Residue replacements in a nanobody against a MarR family regulator

The target is a MarR family transcriptional regulator from Enterobacterales: MIYCKRVYESVSPEDGYRVLVDRLWPRGIKKTDLQYREWNKEVAPSNELRKWFHQNTDQFSAFIERYYQELNNNPQSWVALIEKAQQGNLTLLYSAKDAEHNQAQVLKAFIEENIQSLDK

The starting nanobody, numbered sequentially and not by an antibody scheme, is: QVQLVESGGGLVQPGGSLRLSCAASGFVFGLYTMNWVRQPPGKGLEWVSAIGPFLGRQYYADSVEGRFTIIRDNDKKMVYLQMTSLKTEDTAVYYCARVRARLRRGSLEDVGPEGQGTQVTVSS

This is the structural model for those sequences.
Amino acid sequence: MIYCKRVYESVSPEDGYRVLVDRLWPRGIKKTDLQYREWNKEVAPSNELRKWFHQNTDQFSAFIERYYQELNNNPQSWVALIEKAQQGNLTLLYSAKDAEHNQAQVLKAFIEENIQSLDK
Amino acid sequence: QVQLVESGGGLVQPGGSLRLSCAASGFVFGLYTMNWVRQPPGKGLEWVSAIGPFLGRQYYADSVEGRFTIIRDNDKKMVYLQMTSLKTEDTAVYYCARVRARLRRGSLEDVGPEGQGTQVTVSS
């Protein structure tokens, strides 16, 4: 299973492999306090896309398309995450307040479709 | 608030063609796998086809492969089912449905109708 969880939520054994997918370190959390196995800055949206979306929060469909293009152009950032998701639970940690309109949700759906494409 | 509105059904002769439409609203369409399912007269639900949100990979039940084509338009939030070479056994109410979880091939466990459906009748 692939989960999306805010960095401020409690850790669960069901979380499995915990990866932070923000490009910037979350506000209000010391690095020693966050339980995570990986901080993957390269899979996160570019600084340009993040800043654009911050000013265009009503355009999540456009964010999805632009982030999808970034993911396609950088497969090294996410191919290993597919392997983690196939080995057990994978939790995508994010700091954004909107639980439905954030990059972790896009990345989850993207990895899930790529796994289905491999399975035929 | 979630709405899936199916249309385009009708009466057609065997060998004919129809194009079904599904208008979606109330959810983030671009993150969902979209499906067609159908209910033949007096029978349970039957999975027909699916299309993923990013790769556009199309999946079909064996009974319709080669005859039906699923299409999506993320900008318009539409799903279509182009049906050709229709047979009497294709007679059913057709529904579109969404799923966010990993799609299991040919499974109805994660897919259920949310709209009223559209009737397709294939008869001489």
């Amino acid at each position: 299973m692939i989960y999306c969880k805010r960095v401020y939520e409690s850790v669960s054994p069901e979380d499995g492999y915990r990866v932070l997918v923000d490009r910037l370190w979350p506000r209000g959390i010391k690095k020693t306090d966050l339980q995570y196995r990986e901080w993957n800055k390269e899979v996160a949206p570019s600084n340009e896309l993040r800043k654009w979306f911050h000013q265009n929060t009503d355009q999540f469909s456009a964010f999805i398309e632009r982030y999808y293009q970034e993911l396609n152009n950088n497969p090294q950032s996410w191919v290993a995450l597919i392997e983690k998701a196939q080995q057990g639970n994978l939790t995508l940690l994010y700091s954004a307040k909107d639980a439905e309109h954030n990059q972790a949700q896009v990345l989850k759906a993207f990895i899930e479709e790529n796994i289905q494409s491999l399975d035929k | 608030q979630v709405q899936l509105v199916e249309s385009g059904g009708g009466l057609v002769q065997p060998g004919g063609s129809l194009r079904l439409s599904c208008a979606a609203s109330g959810f983030v369409f671009g993150l969902y796998t979209m499906n067609w399912v159908r209910q033949p007269p007096g029978k349970g639900l039957e999975w027909v086809s699916a299309i993923g949100p990013f790769l556009g990979r199309q999946y079909y039940a064996d009974s319709v492969e080669g005859r039906f084509t699923i299409i999506r338009d993320n900008d318009k939030k539409m799903v279509y089912l182009q049906m050709t070479s229709l047979k009497t056994e294709d007679t059913a109410v057709y529904y579109c449905a969404r799923v966010r979880a990993r799609l299991r091939r040919g499974s109805l466990e994660d897919v259920g109708p949310e709209g009223q459906g559209t009737q397709v009748t294939v008869s001489s």

Every structure and every effect on binding below comes from a computational prediction, and none has been measured.

The first design combines T33I and V111I, and it ranks worse than the starting nanobody. Binder position 33 only grazes target Q116 as either threonine or isoleucine, and position 111 has no lasting contact in either form. Binder R57 gains a hydrogen bond to target S117, so the contacts don't explain the drop. The starting sequence remains the parent, meaning the best design so far, on which the next is built.

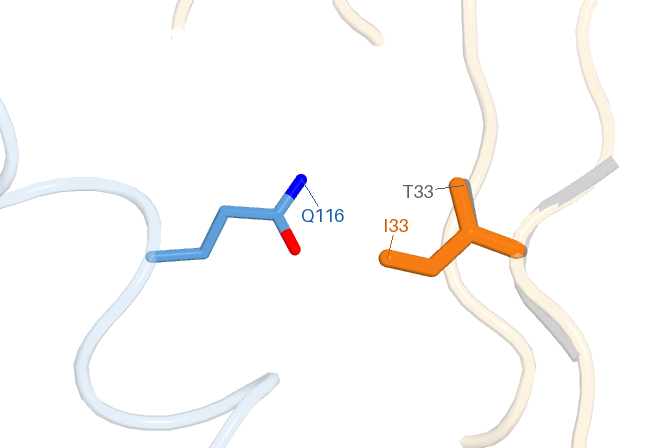
T33I beside target Q116, with the old side chain in gray, the new one in orange and the target in blue. In every panel, a dashed line is a polar contact in that particular model; the text goes by what most predictions agree on, which may be fewer bonds.

L103V is predicted to strengthen binding. Both leucine and valine hydrogen bond to target Q116 through their backbone, so that link survives the replacement. The shorter, beta-branched valine may help hold the loop in a suitable shape, though the contact itself shows no difference. This design becomes the parent.

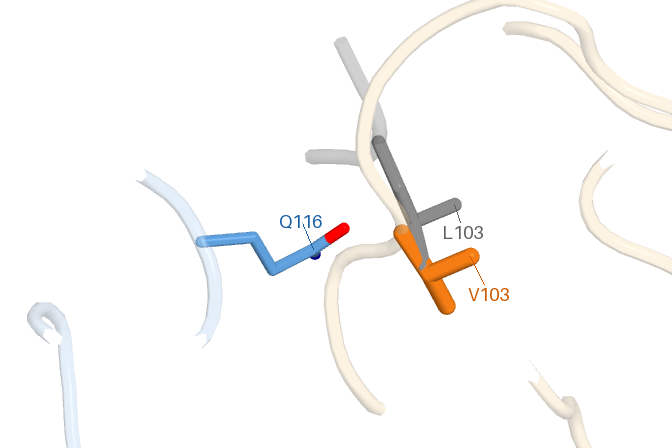
L103V with target Q116.

G52N ranks worse than the parent. Glycine only brushes target E113, whereas asparagine rests against it, and the neighboring contacts shift. Binder F54 picks up packing with target E113, binder L55 trades target N114 for Y68, and binder R57 exchanges its hydrogen bond to the backbone of target S117 for another to the same residue. A side chain here seems to push the loop out of its preferred position, and the parent keeps its glycine.

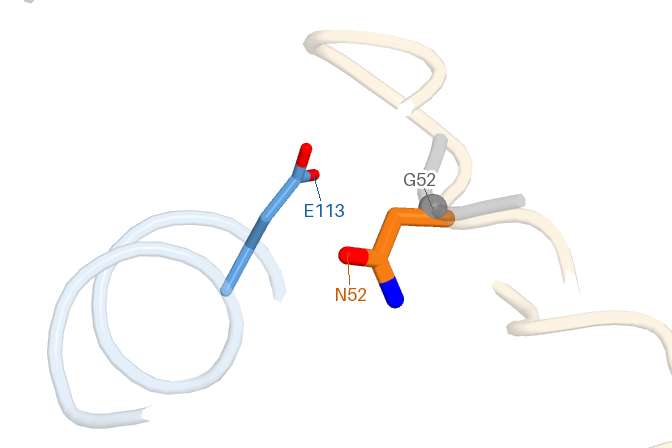
G52N with target E113.

P53R is predicted to weaken binding greatly. The proline makes only glancing contact with target E113, and with arginine the nanobody can no longer be placed reliably on the target. A positive charge near a glutamate looks attractive on paper, but proline also restricts the backbone, and that shaping of the loop may matter more.

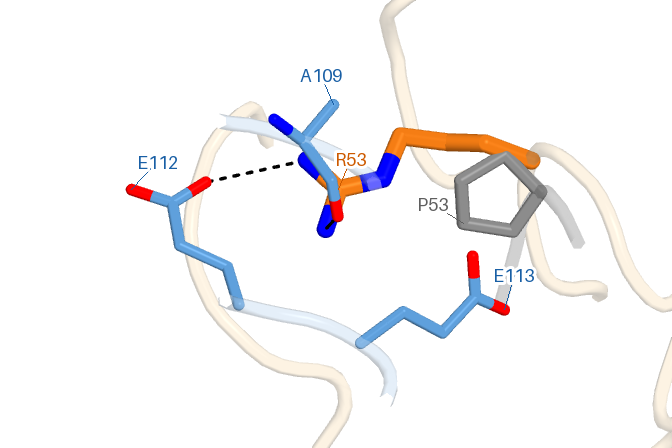
P53R near target A109, E112 and E113.

With G52R, the design ranks far worse. The glycine lies at the edge of contact with target E113, while the arginine variant has no trustworthy binding mode from which to read contacts. Taken with the asparagine result, this suggests there is little room at binder position 52, even for a complementary charge.

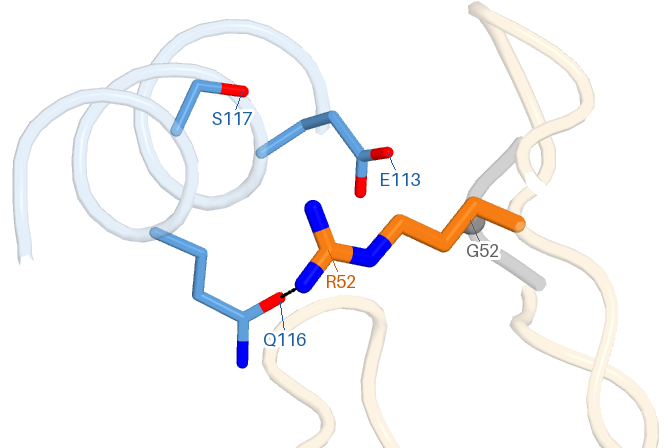
G52R near target E113, Q116 and S117.

The replacement V28W is predicted to weaken binding sharply. In the parent, valine sits against target F60, a small hydrophobic group on an aromatic ring. With tryptophan, the arrangement of the complex becomes uncertain. The indole is plausibly too bulky for this spot, however well it might pair with phenylalanine elsewhere.

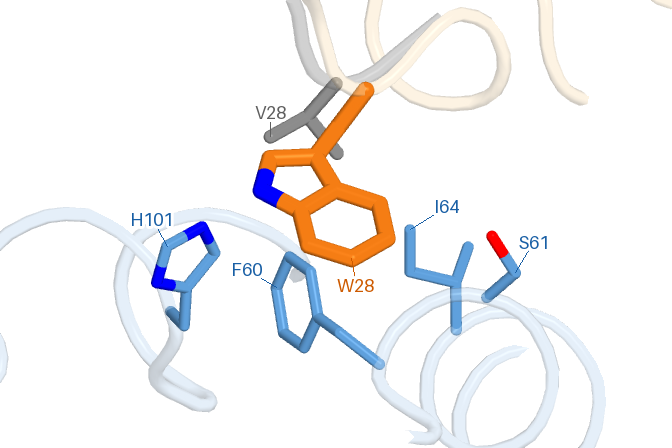
V28W near target F60, S61, I64 and H101.

G30A ranks worse. The added methyl turns a marginal contact with target I64 into real packing, but the binder pays elsewhere: L31 leaves target A109, R57 loses its hydrogen bond to the backbone of target S117, and R102 comes off target Q116. Filling this small gap may tilt the nanobody enough to loosen the other end of the interface.

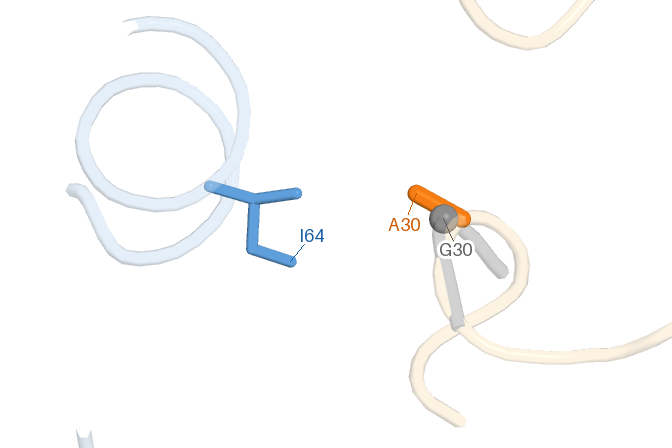
G30A with target I64.

For G52A, the prediction is much weaker binding. As in the asparagine design, both the new side chain and binder F54 press on target E113, and binder L55 loses target N114. Binder L31 also loses target A109. Alanine, asparagine and arginine all fall behind glycine, and the penalty doesn't follow size, so the position probably needs either no side chain or a backbone shape that glycine adopts most easily.

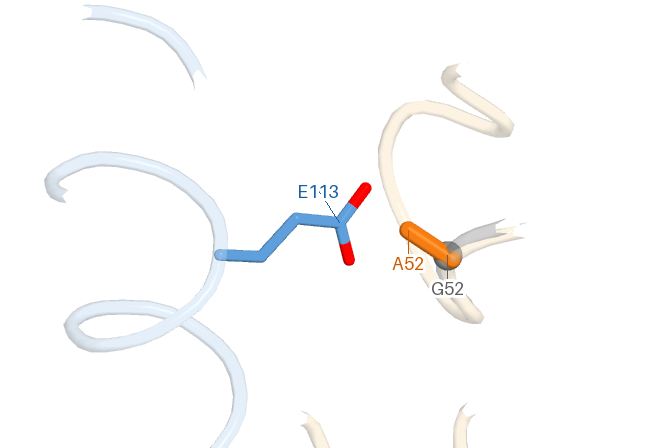
G52A with target E113.

L31Y ranks about the same as the parent. Leucine nestles among target I64, Q105, V106 and A109, a mostly hydrophobic patch between helices. Tyrosine keeps I64, Q105 and V106, gives up A109, reaches target F60 and hydrogen bonds to the backbone of target E100. Binder V28 also gains contact with target E100, while binder R102 loses target Q116. The gains and losses appear to cancel, and leucine stays.

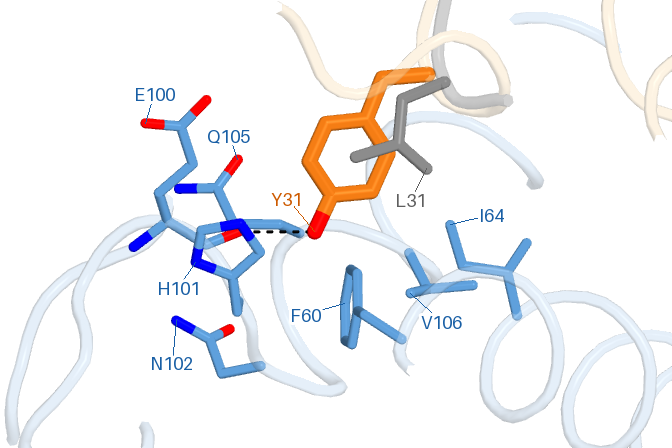
L31Y among target F60, I64, E100, Q105 and V106.

Together, L31I and R105P are predicted to weaken binding. Isoleucine retains target I64, V106 and A109 but not target Q105. At binder position 105, arginine has no persistent contact, and proline just skims target Q116. The branching of isoleucine may fit the patch less well, or proline may strain its own loop, and this design can't separate the two.

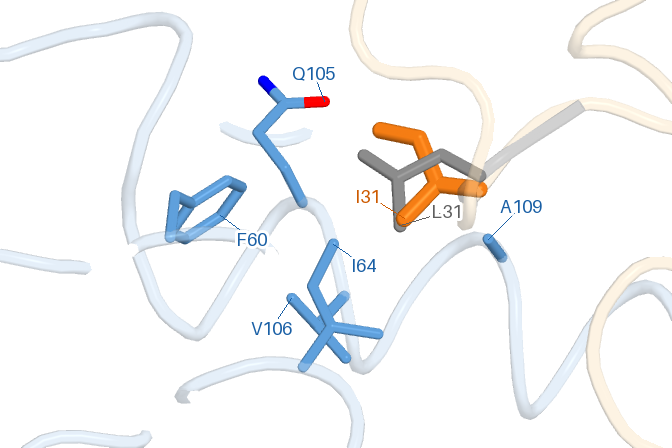
L31I among target F60, I64, Q105, V106 and A109.

The design carrying P53R and R57K ranks far worse. In the parent, P53 lightly touches target E113 and R57 hydrogen bonds to the backbone of target S117, but the variant yields no dependable complex. Since P53R does the same alone, it is probably enough to explain the result, which says little about lysine at position 57.

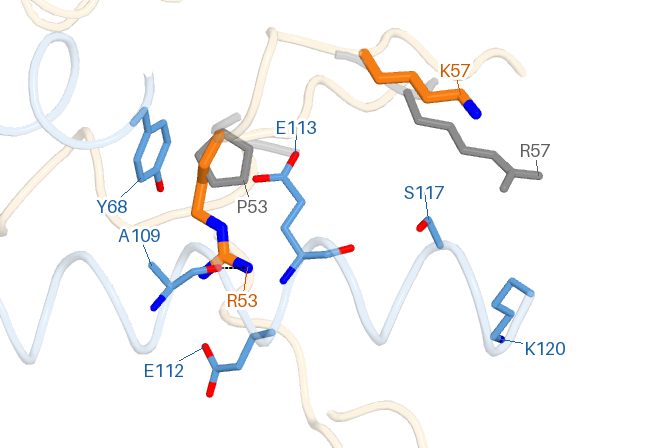
P53R and R57K with target Y68, A109, E112, E113, S117 and K120.

L55K is expected to weaken binding by a large margin. Leucine lies against target E113 and N114, and its backbone hydrogen bonds to E113. With lysine, the prediction settles on no convincing placement. Although those target residues are polar, leucine likely covers their nonpolar portions, a job that a flexible, charged side chain would do poorly.

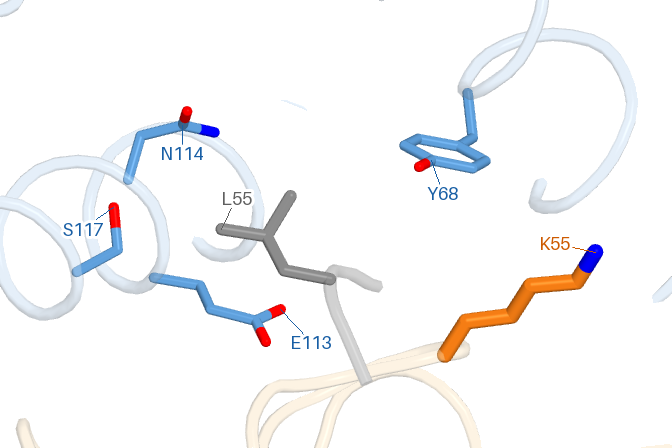
L55K laid onto the parent's pose, with target Y68, E113, N114 and S117.

R100H ranks worse than the parent. Arginine hydrogen bonds to target Q105 but sits near the like charge of target K108. Histidine trades that arrangement for packing with target K108 and A109 and a hydrogen bond to target E112. Binder A101 also gains target A109, while binder R102 loses target Q116. Easing the repulsion looks sensible, so perhaps the lost Q105 and Q116 contacts are worth more than the new ones.

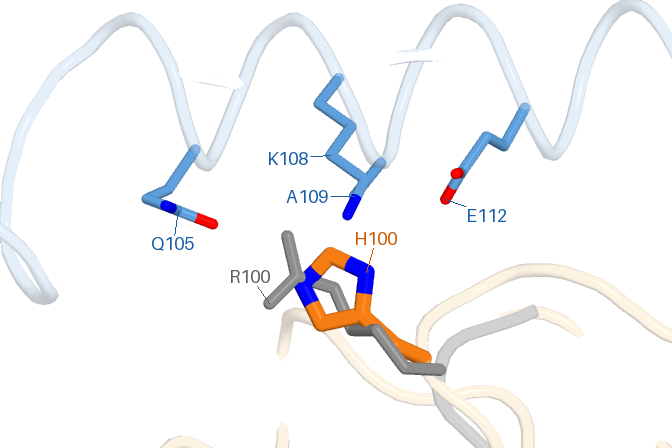
R100H with target Q105, K108, A109 and E112.

Pairing P53Y with F54Y is predicted to weaken binding severely. The parent's F54 fills a hydrophobic pocket formed by target I64, Y68, V106, A109 and F110. Tyrosine there keeps Y68, F110 and the backbone hydrogen bond to target E113, but leaves I64, V106 and A109 and hydrogen bonds to target N72.

At position 53, where proline hardly meets the target, tyrosine packs against target E65 and Y68 and hydrogen bonds to E65 and, through its backbone, to E113. Binder L31 loses target A109. The new polar contacts apparently don't make up for the lost hydrophobic burial, though neither replacement can be blamed alone.

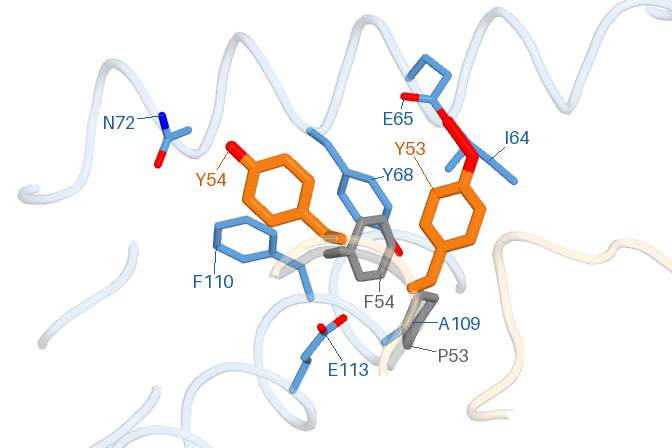
P53Y and F54Y with target I64, E65, Y68, N72, A109, F110 and E113.

With G56N and A101G, the design ranks better. Position 56 only grazes target E113 before and after, and position 101 goes from no stable contact to a faint one with target E112. Binder R102 gains packing against target I115. Glycine may give its neighbor the freedom to settle there, or asparagine may favor a useful turn in its own loop. Neither is tested alone, and both pass into the new parent.

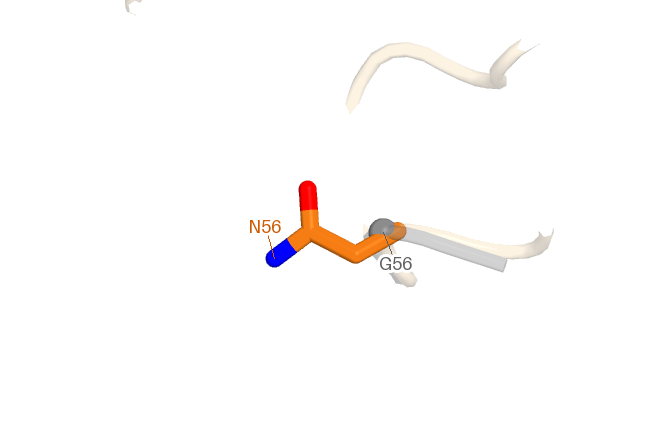
G56N, with no target residue close enough to be drawn.

The combination of L55N and R100N ranks far worse. Asparagine at 55 packs against and hydrogen bonds to target Y68, abandoning leucine's contacts with target E113 and N114, including the backbone hydrogen bond. Asparagine at 100, much shorter than arginine, loses target Q105 and finds no regular partner. Binder V103 also loses its backbone hydrogen bond to target Q116. Several holds along the target's C-terminal helix disappear together, which likely explains the size of the drop.

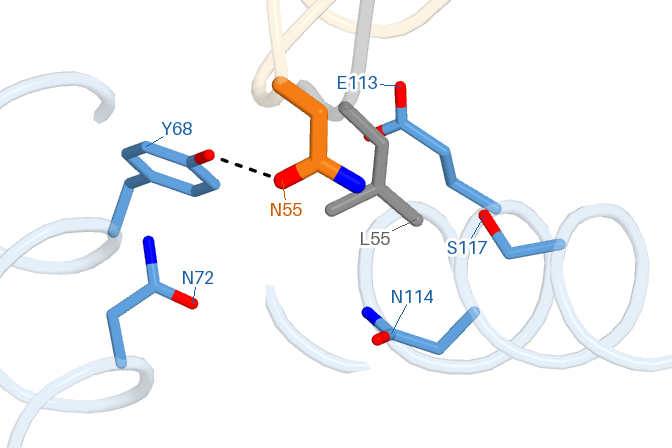
L55N with target Y68, N72, E113, N114 and S117.

On its own, T33I is predicted to strengthen binding, and it is carried forward. Neither threonine nor isoleucine makes sustained contact with the target here, so the effect is presumably indirect, perhaps through packing beneath the binding loops. The backbone of binder F54 gains a hydrogen bond to target Y68, and binder R57 gains one to the backbone of target Q116, while binder R102 leaves target I115. The first design also contains T33I and ranks worse, a difference that could come from V111I or from the changed parent.

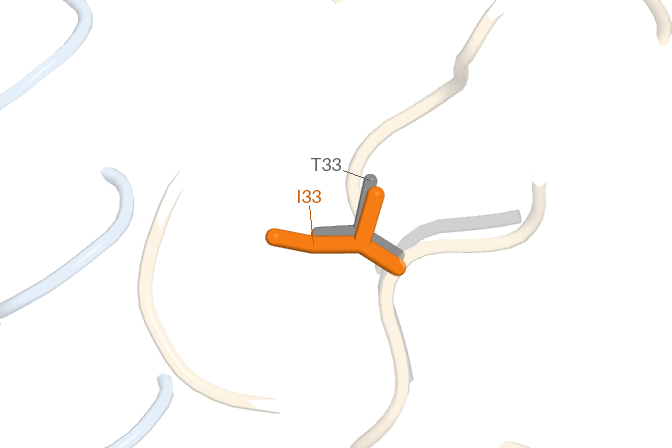
T33I, with no target residue near enough to be shown.

L31R with R57T is predicted to weaken binding greatly. In the parent, L31 covers target I64, Q105, V106 and A109, while R57 lies along target S117 and K120 and hydrogen bonds to the backbones of target Q116 and S117. The variant has no reliable docked structure. Either replacement could be responsible, since one puts a charge on a largely nonpolar patch and the other removes arginine's reach.

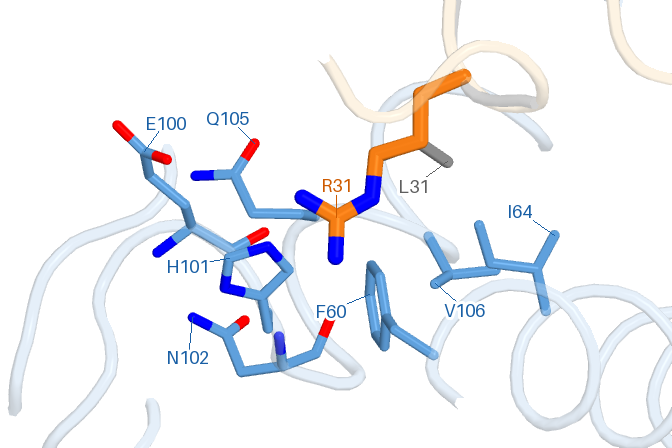
L31R laid onto the parent's pose, with target F60, I64, E100, Q105 and V106.

The best design overall carries T33I, G56N, A101G and L103V. It ranks far better than the start, and its interface is predicted with confidence.

Its sequence is: QVQLVESGGGLVQPGGSLRLSCAASGFVFGLYIMNWVRQPPGKGLEWVSAIGPFLNRQYYADSVEGRFTIIRDNDKKMVYLQMTSLKTEDTAVYYCARVRGRVRRGSLEDVGPEGQGTQVTVSS

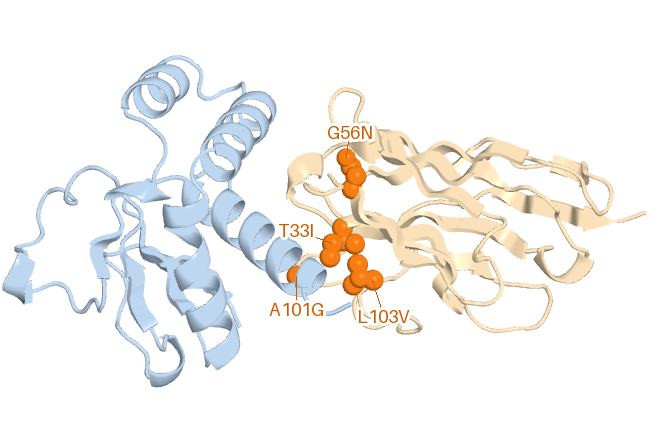
The whole final complex, with the target in pale blue, the binder in pale orange and the side chains that differ from the start as orange spheres.

For this target, the predictions favor hydrophobic side chains of the right size on the surface between its helices. That means phenylalanine at binder position 54 for the pocket of target I64, Y68, V106, A109 and F110, leucine or tyrosine at 31 beside it, and a compact valine at 28 against target F60. Along the target's C-terminal helix, they favor binder L55 on target E113 and N114, binder R100 reaching target Q105, and binder R57 and V103 holding the end of the helix around target Q116 and S117.

The predictions also favor keeping binder G30, G52 and P53, which seem to set the fit of the loops. They disfavor adding bulk at those positions, or placing arginine or lysine at 52, 53 or 55 just because target E113 is close. The predicted gains come from modest replacements at the edge of the interface or behind it, with the main contact residues left in place.